The target is the relaxosome protein TraY from Photobacterium profundum, or possibly one domain of it.

Target sequence: MLNRTYMQKSKSDTYPTSHVTCFLSSFANKLLEESIGRSKRSKKKEAEIRLADHLDRYTLIPKSKCQYDSENIEYPSSHVTCFLAPTENELLDKTIVGLNPSKKQEAAKRLTEHLIEFISISELGNATKR

Starting nanobody, numbered sequentially along the chain: QVQLVESGGGLVQAGGSLRLSCVVSGSDVRILARGWYRQAPGKQRELVAAITAKGLAVYVDSVKGRFTISKDNAKKTVYLQMNSLKPEDTADYFCNLIYRGLGLESVWGQGTQVTVSS

This is the structural model for those sequences.
């Protein structure tokens, strides 16, 4: 039983896919534009890779209610729709259980955190801290 | 608790310059980014400039070439050098700090008024 390495069909393999629209602050959008200028990926692909990497790194639910919610401290200036494969979609859904951010708000927060913390990311998931 | 104190606002004639300062005080936190935002009466708060912990600076188009954001980590201070000021730069200017707590946390300063006369 111990140290068994194998490909196993899990709930993640059968979990539905989804799309989530991330509304970005002006700051986050500027960071994303800078990133695609370097990586030459599309805005959508860059956001998807970064969101997936954040979900893999940070499984704990972020807690920040006062500066994040519907108060609209900064008006959103842009948006990007990210495809979520079964694994990422399941991880995101688990993050919001028992909390009151919307799925899109949580995704946007995670994408924003990734953009602030990591200057670049490769197709293989190697992220470089800013 | 983390607090921000802005200073350096005031009245200046068009074409003039001001330098805003924002000091971070209170608990030590892992700072990820700092920025300046502004709000004119009847308008929504907008990004002016921001700088990440590693020094990547971004600007809105209307201030590029005129404004420069910089930081002094030893003094826990972020600066906004504002040159070639225009009447449309008149606003209340707010410092924002983004830091790592349990997740991404944000705090705002009280604001400092900048008034640019024709």
């Amino acid at each position: 039983m111990l140290n068994r390495t194998y490909m196993q069909k899990s709930k993640s393999d059968t979990y539905p896919t989804s799309h989530v629209t991330c509304f970005l602050s002006s700051f986050a959008n500027k960071l994303l534009e800078e990133s695609i200028g370097r990586s030459k990926r599309s805005k959508k692909k860059e956001a998807e890779i970064r969101l997936a990497d954040h979900l893999d790194r940070y499984t704990l639910i972020p807690k920040s209610k006062c500066q994040y919610d519907s108060e609209n401290i900064e008006y959103p200036s842009s948006h990007v729709t990210c495809f979520l494969a079964p694994t990422e979609n399941e991880l995101l859904d688990k993050t919001i259980v028992g909390l009151n951010p919307s799925k899109k708000q949580e995704a946007a927060k995670r994408l924003t955190e990734h953009l602030i913390e990591f200057i670049s990311i490769s197709e293989l998931g190697n992220a470089t801290k800013r | 608790q983390v607090q921000l104190v802005e200073s350096g606002g005031g009245l200046v004639q068009a074409g003039g310059s001001l330098r805003l300062s924002c000091v971070v005080s209170g608990s030590d936190v892992r700072i990820l980014a700092r920025g300046w935002y502004r709000q004119a009466p009847g308008k929504q708060r907008e990004l002016v400039a921001a700088i990440t912990a590693k020094g990547l600076a971004v600007y809105v188009d209307s201030v590029k070439g005129r404004f420069t954001i910089s930081k002094d980590n030893a003094k826990k201070t972020v600066y906004l050098q504002m040159n070639s000021l225009k009447p449309e730069d008149t606003a209340d200017y707010f410092c924002n700090l983004i830091y790592r707590g349990l997740g991404l946390e944000s705090v705002w300063g009280q604001g400092t008024q900048v008034t640019v006369s024709s």

All structures and outcomes here are computational predictions, and none has been tested at the bench.

## Design 1: L56T

L56, in the nanobody's CDR2 loop, rests against L31 on a TraY helix. Replacing it with the smaller, polar threonine is predicted to be beneficial, and this design becomes the current lead.

T56 lies against the target's E34 and forms a hydrogen bond with it. A hydroxyl probably suits this acidic neighbor better than a purely hydrophobic side chain does. Farther away, the binder's I98 and L104 gain contacts with TraY's Y68, which may contribute.

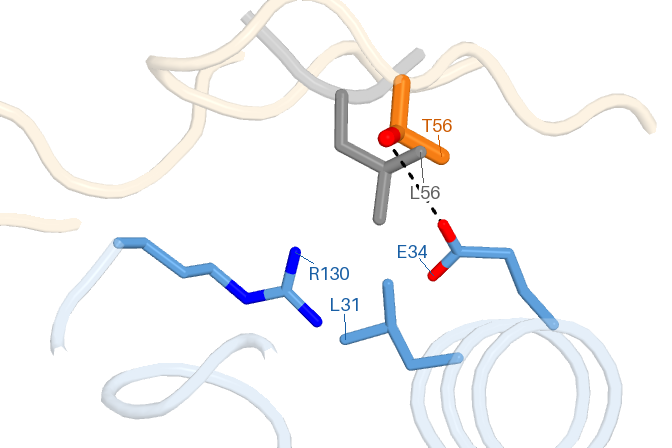
L56T beside TraY's L31, E34 and R130, with the old side chain in gray, the new one in orange and target residues in blue. Only one of the repeated predictions is pictured each time, with dashes for its possible hydrogen bonds; the text follows the consensus of the predictions, so the two can differ.

## Design 2: S106T

In CDR3, S106 makes a backbone-to-backbone hydrogen bond with TraY's C66 and leans on Y68. S106T adds just a methyl group. The calculation strongly disfavors it.

T106 finds no stable partner, and the binder's I98, L104 and W108 lose contacts with the target's Y68 and I73. Branching close to the backbone may unsettle this stretch of CDR3, at least in this sequence context.

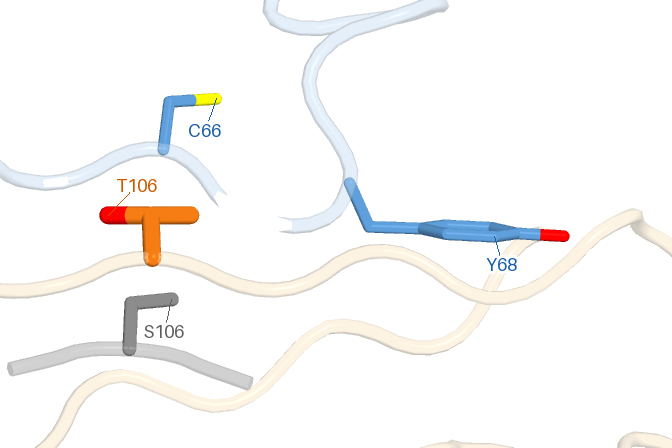
S106T with the target's C66 and Y68.

## Design 3: E105Y/S106T

The same threonine is now paired with a tyrosine in place of E105, which hydrogen-bonds to TraY's S64 and touches C66. The predicted effect is strongly negative.

The model cannot place this binder reliably, so there are no new contacts to interpret. Disturbing two neighbors that both hold the same target loop is a possible cause.

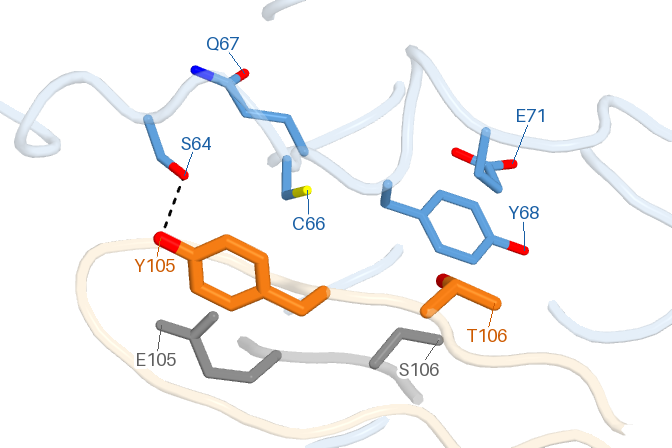
E105Y/S106T near TraY's S64, C66, Q67 and Y68.

## Design 4: L104M/E105Y/S106T

This design adds L104M to that pair. In the current lead, L104 sits against TraY's E113 and I116 while its backbone pairs with that of Y68. The combination is expected to hurt, so L56T remains the only mutation kept.

M104 still reaches E113 and I116 but lacks the backbone bond, and Y105 and T106 only graze the target. A looser hold on the TraY loop from S64 to Y68 likely explains the decline.

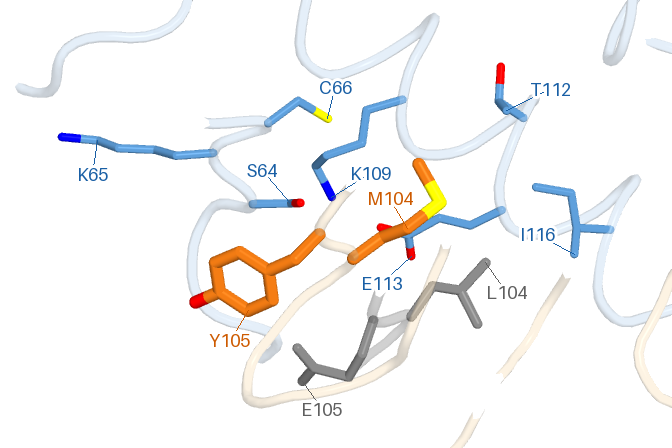
L104M and E105Y among target residues including S64, K65, E113 and I116.

## Design 5: K54D/E105Y/S106T

Here the pair comes with a charge reversal in CDR2, where K54 lies against TraY's R130. The calculation favors this design, and all three mutations pass into the current lead.

D54 forms a salt bridge with R130 and also touches the target's I119, while Y105 and T106 make only faint contact. K54D is the sole difference from design 3, so it earns the credit in this background. The likely reason is that two neighboring positive charges give way to an attractive pair.

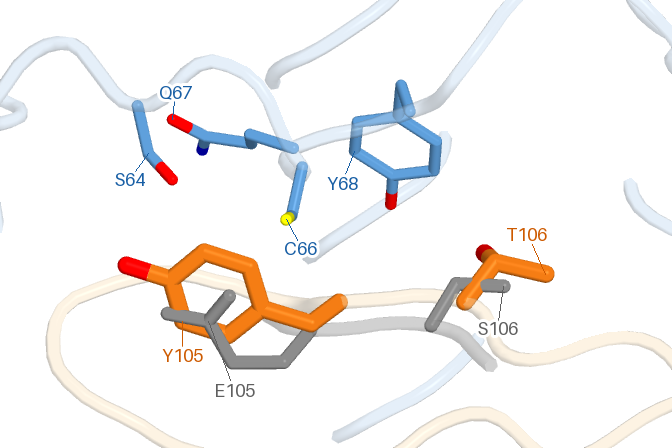
E105Y and S106T alongside the target's S64, C66, Q67 and Y68.

## Design 6: L104M

L104M returns alone, replacing the leucine that rests on TraY's E113 and I116. It is predicted to be neutral and is not kept.

Methionine touches the same two residues. The side chains are similar in size and both hydrophobic, so either seems able to cover this patch of helix.

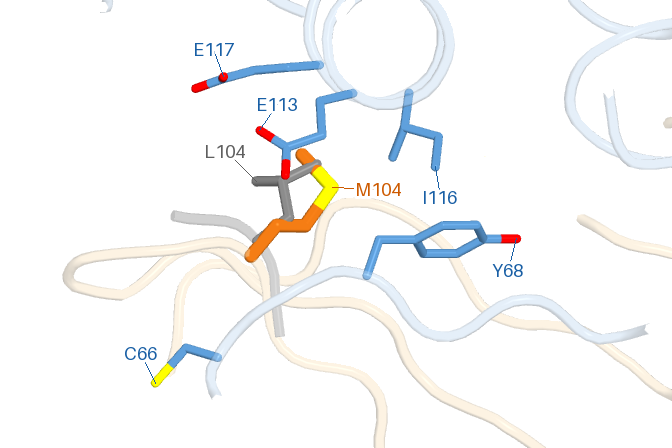
L104M with target residues including Y68, E113 and I116.

## Design 7: R34M/L102E

Neither R34 in CDR1 nor L102 in CDR3 has a lasting contact with TraY in the current lead. Changing them to methionine and glutamate is expected to help, and both are carried forward.

E102 now touches the target's P62, while M34 still has no partner. The nanobody framework also joins in: Y37 meets TraY's I73 and E74, and R45 hydrogen-bonds to the backbone of I73. The benefit may come indirectly from how the binder sits, and it cannot be assigned to either mutation alone.

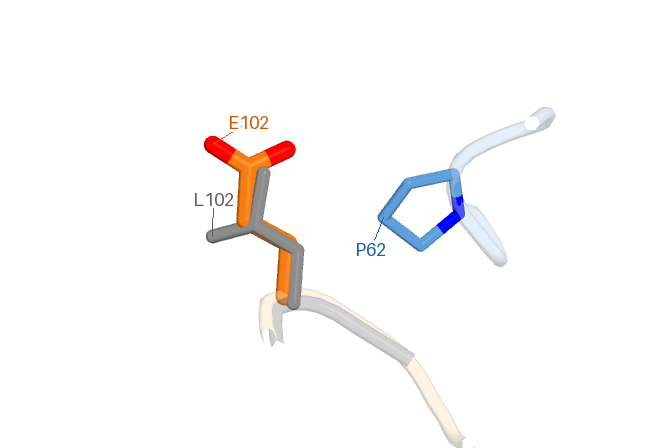
L102E next to TraY's P62.

## Design 8: A53P/I98L/Y105W

A53 touches the target's R130, I98 contacts Y68 and I116, and Y105 lies along S64 and C66. Substituting proline, leucine and tryptophan, respectively, is predicted to be highly deleterious.

P53 hardly reaches R130, L98 shifts to TraY's F27, and W105 moves to K65. The binder's R45 also loses its hydrogen bonds to the target backbone at N72 and I73. Proline may constrain CDR2, and leucine's different branching may fit poorly, but these effects cannot be separated.

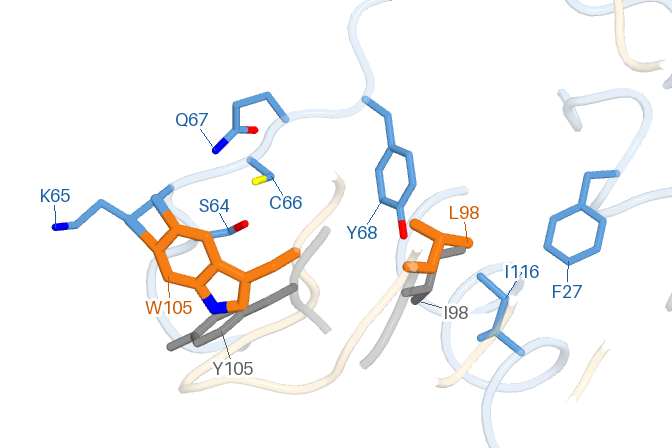
Y105W and I98L with target residues including F27, K65, Y68 and I116.

## Design 9: L104S/T106Y

This design shrinks one CDR3 residue and enlarges another. In the current lead, L104 covers TraY's E113 and I116 and hydrogen-bonds through its backbone to Q67 and Y68. T106 now pairs with the backbone of C66, as serine once did. The predicted effect of the two mutations is negative.

S104 keeps only E113, and Y106 merely brushes the surface. Serine is probably too small to replace leucine's hydrophobic contact, while tyrosine may be too bulky to let the backbones pair.

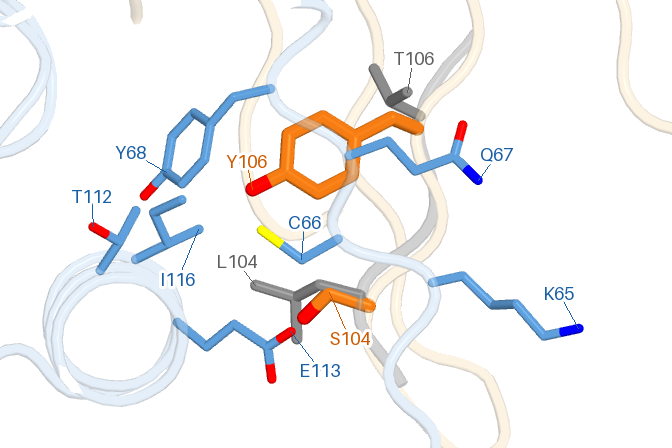
L104S/T106Y near the target's C66, Q67, Y68, E113 and I116.

## Design 10: R30D/Y59D/R100N

The binder's R30 and R100 both form salt bridges with TraY's E117, and R100 also hydrogen-bonds to the target's Y58. The binder's Y59 uses its backbone to bond with TraY's K30. Replacing all three is disfavored by the calculation.

D59 preserves the backbone bond, but D30 loses touch with the target and N100 scarcely reaches E117. Losing both salt bridges is the likeliest cost, even though R30D removes a positive charge from beside TraY's K129.

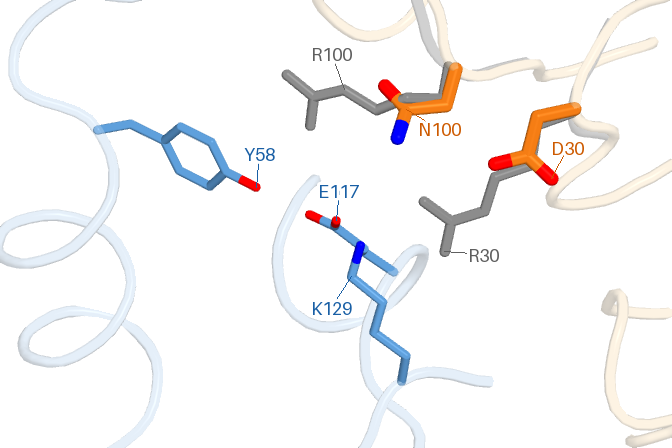
R100N and R30D with TraY's Y58, E117 and K129.

## Design 11: V58Y/Y59W

Two CDR2 residues grow larger: V58, which sits on the target's F27 and K30, and Y59, with its backbone bond to K30. This is expected to hurt considerably.

The new tyrosine keeps valine's partners, but W59 loses the hydrogen bond, and the framework's Y37 and R45 lose contacts around TraY's I73. The extra bulk may keep the nanobody from settling against the helix.

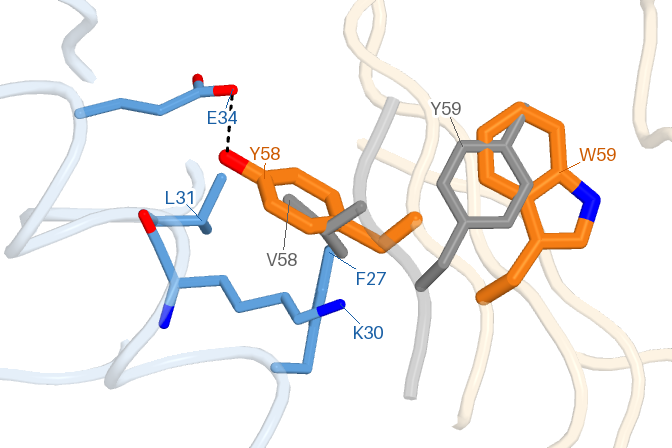
V58Y/Y59W beside the target's F27, K30, L31 and E34.

## Design 12: D54Y/N96W/E102F

Aromatic residues replace D54, the salt-bridge partner of TraY's R130; N96, which has no consistent contact; and E102, which touches P62. The calculation comes out heavily against this design.

W96 reaches the target's F27, and F102 touches P62 and S64. However, Y54 only skims its surroundings, and the binder's R45 bonds disappear. The new hydrophobic contacts apparently cannot make up for the lost polar ones.

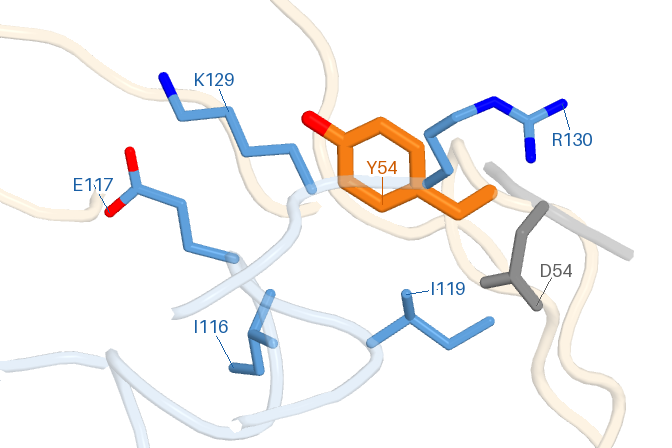
D54Y among TraY's I116, E117, I119, K129 and R130.

## Design 13: L32R/I98L/Y105G

L32 in CDR1 rests on the target's I116 and E117. It becomes arginine, I98 beside Y68 and I116 becomes leucine, and Y105 gives up the ring that lies along S64 and C66. The predicted effect is large and negative.

No dependable binding pose emerges, so any explanation is tentative. A charge beside the hydrophobic I116 could be costly, as could the flexibility that glycine adds to CDR3.

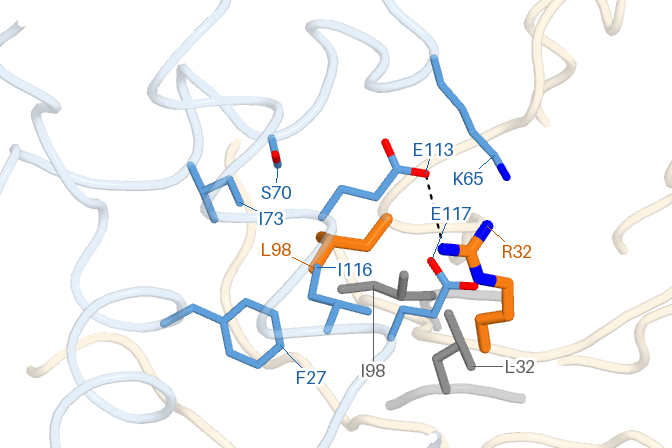
I98L and L32R with target residues including F27, E113, I116 and E117.

## Design 14: L104I/Y105R

L104, which links TraY's Q67 and Y68 to the helix bearing E113 and I116, changes to its isomer. Its neighbor Y105, on S64 and C66, becomes arginine. The pair is predicted to be deleterious.

I104 retains only the E113 contact, without the backbone bonds, and R105 ends up near the target's K65. Both charge repulsion and isoleucine's branching near the backbone could weaken the hold on this loop.

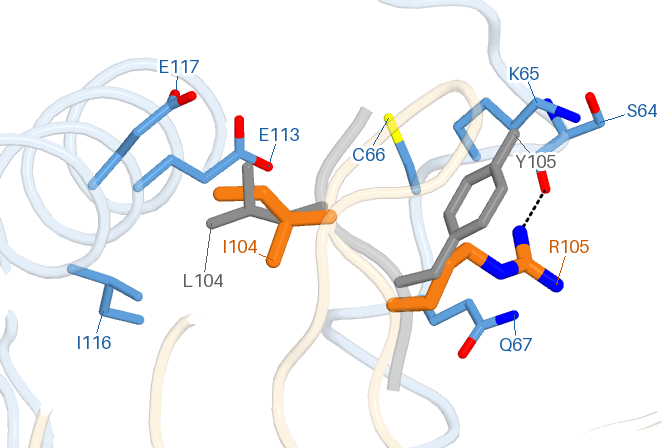
L104I/Y105R near TraY's S64, K65, C66, E113 and I116.

## Design 15: D54I/I98L/G103T

This design removes the charge facing TraY's R130, repeats I98L beside Y68 and I116, and adds a side chain at G103, which only brushes P62 and Q67. It is strongly disfavored.

The whole binder shifts. I54 touches the target's K129, L98 again settles on F27, and T103 makes marginal contact with K109. Losing the salt bridge may free the nanobody to slide, although either CDR3 mutation could share the blame.

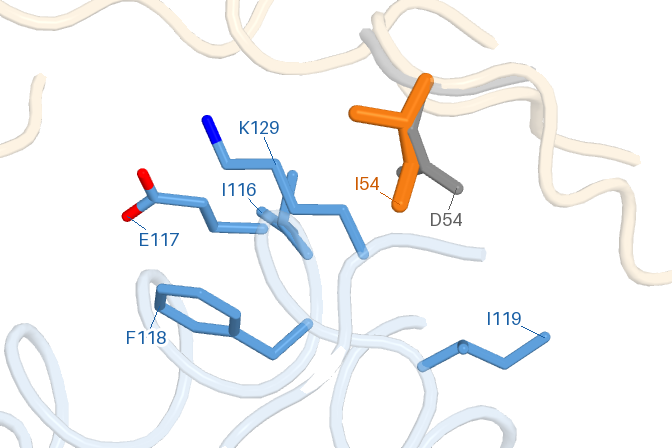
D54I near the target's I116, I119 and K129, with the old binder superimposed on the new pose.

## Design 16: L32Y/T52E/D54Y

These mutations surround one part of TraY. L32 covers its I116 and E117, T52 touches L31 and hydrogen-bonds to R130, and D54 pairs with that same arginine. Together the changes are expected to hurt badly.

The predicted placement is too uncertain to read contacts from. Three larger side chains may crowd this region, and offering R130 a glutamate from position 52 does not appear to compensate.

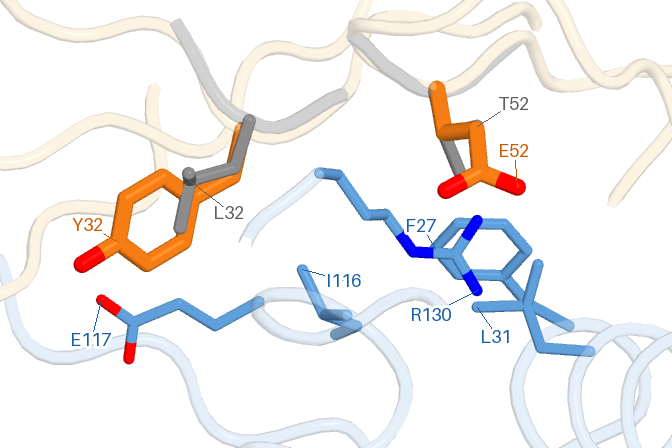
L32Y and T52E near TraY's L31, I116, E117 and R130, with the variant superimposed on the current lead's pose.

## Design 17: E102I

E102, which touches the target's P62, is swapped for a hydrophobic isoleucine. The predicted effect is negligible, and the current lead keeps its glutamate.

I102 makes the same contact. This suggests that a negative charge is not required here, and that it was not the source of the gain in design 7.

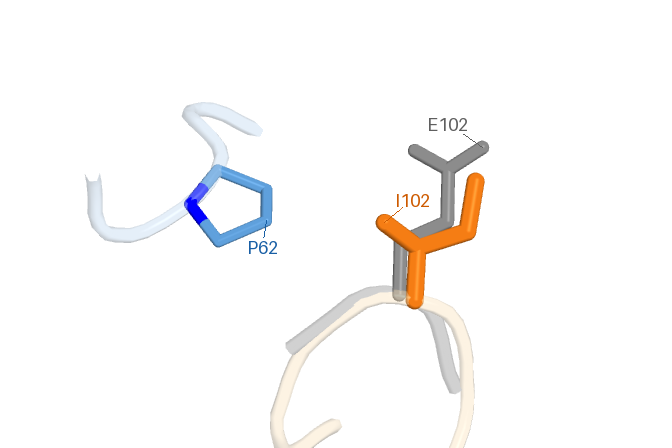
E102I beside the target's P62.

## Design 18: D54W/I98W

Tryptophan replaces both D54, on TraY's I119 and R130, and I98, on Y68 and I116. The result is predicted to be severely deleterious.

Each tryptophan touches the same partners as its predecessor, but the salt bridge is gone, as is the hydrogen bond from the binder's T52 to R130. Simply covering that arginine seems a poor substitute for matching its charge, though bulk at position 98 may also matter.

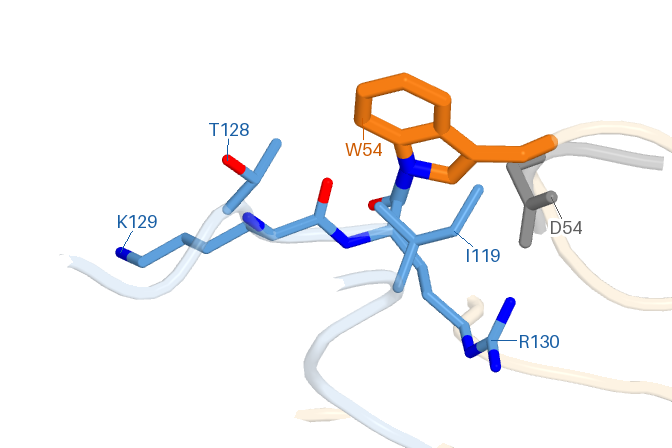
D54W with TraY's I119, T128, K129 and R130.

## What TraY wants from a binder

Design 7 is the best overall, carrying R34M/K54D/L56T/L102E/E105Y/S106T. Its interface is modelled with confidence and is predicted to be far better than that of the starting nanobody.

Final sequence: QVQLVESGGGLVQAGGSLRLSCVVSGSDVRILAMGWYRQAPGKQRELVAAITADGTAVYVDSVKGRFTISKDNAKKTVYLQMNSLKPEDTADYFCNLIYRGEGLYTVWGQGTQVTVSS

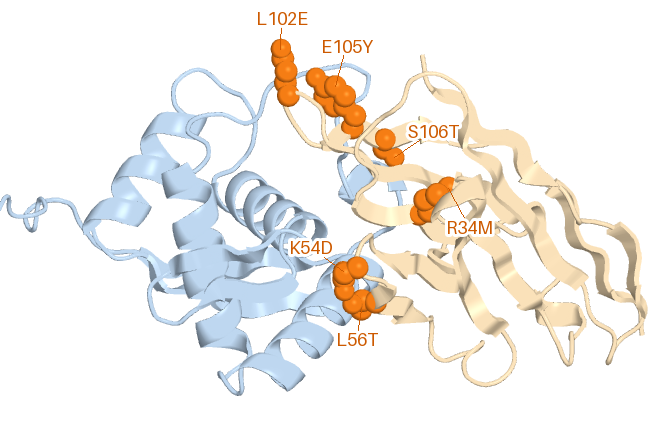
The final complex, with TraY in pale blue, the nanobody in pale orange and side chains that differ from the start as orange spheres.

The predictions most clearly favor matched polar partners in CDR2: aspartate at binder position 54 for TraY's R130, supported by T52, and threonine at 56 for E34. They also appear to favor arginines at binder positions 30 and 100, facing the target's E117.

Moderately sized hydrophobic residues carry much of the rest. The binder's L32, I98 and L104 gather around TraY's I116, while A33, L47, A50 and V58 surround F27. Methionine is tolerated at binder position 104, and position 102 accepts glutamate or isoleucine. The preferred model also keeps backbone hydrogen bonds from binder positions 104 and 106 to the target's C66 to Y68 segment, along with bonds from the framework's R45 to the backbone of N72 and I73.

The calculations disfavor designs that put hydrophobic or aromatic residues at binder position 54, replace L32 or I98, enlarge 58 and 59, shrink 104, or bring a positive charge near TraY's K65. Those changes all came in combinations, so each warning is an inference. Position 106 calls for particular care: threonine is strongly disfavored when introduced alone, even though the best design accommodates it.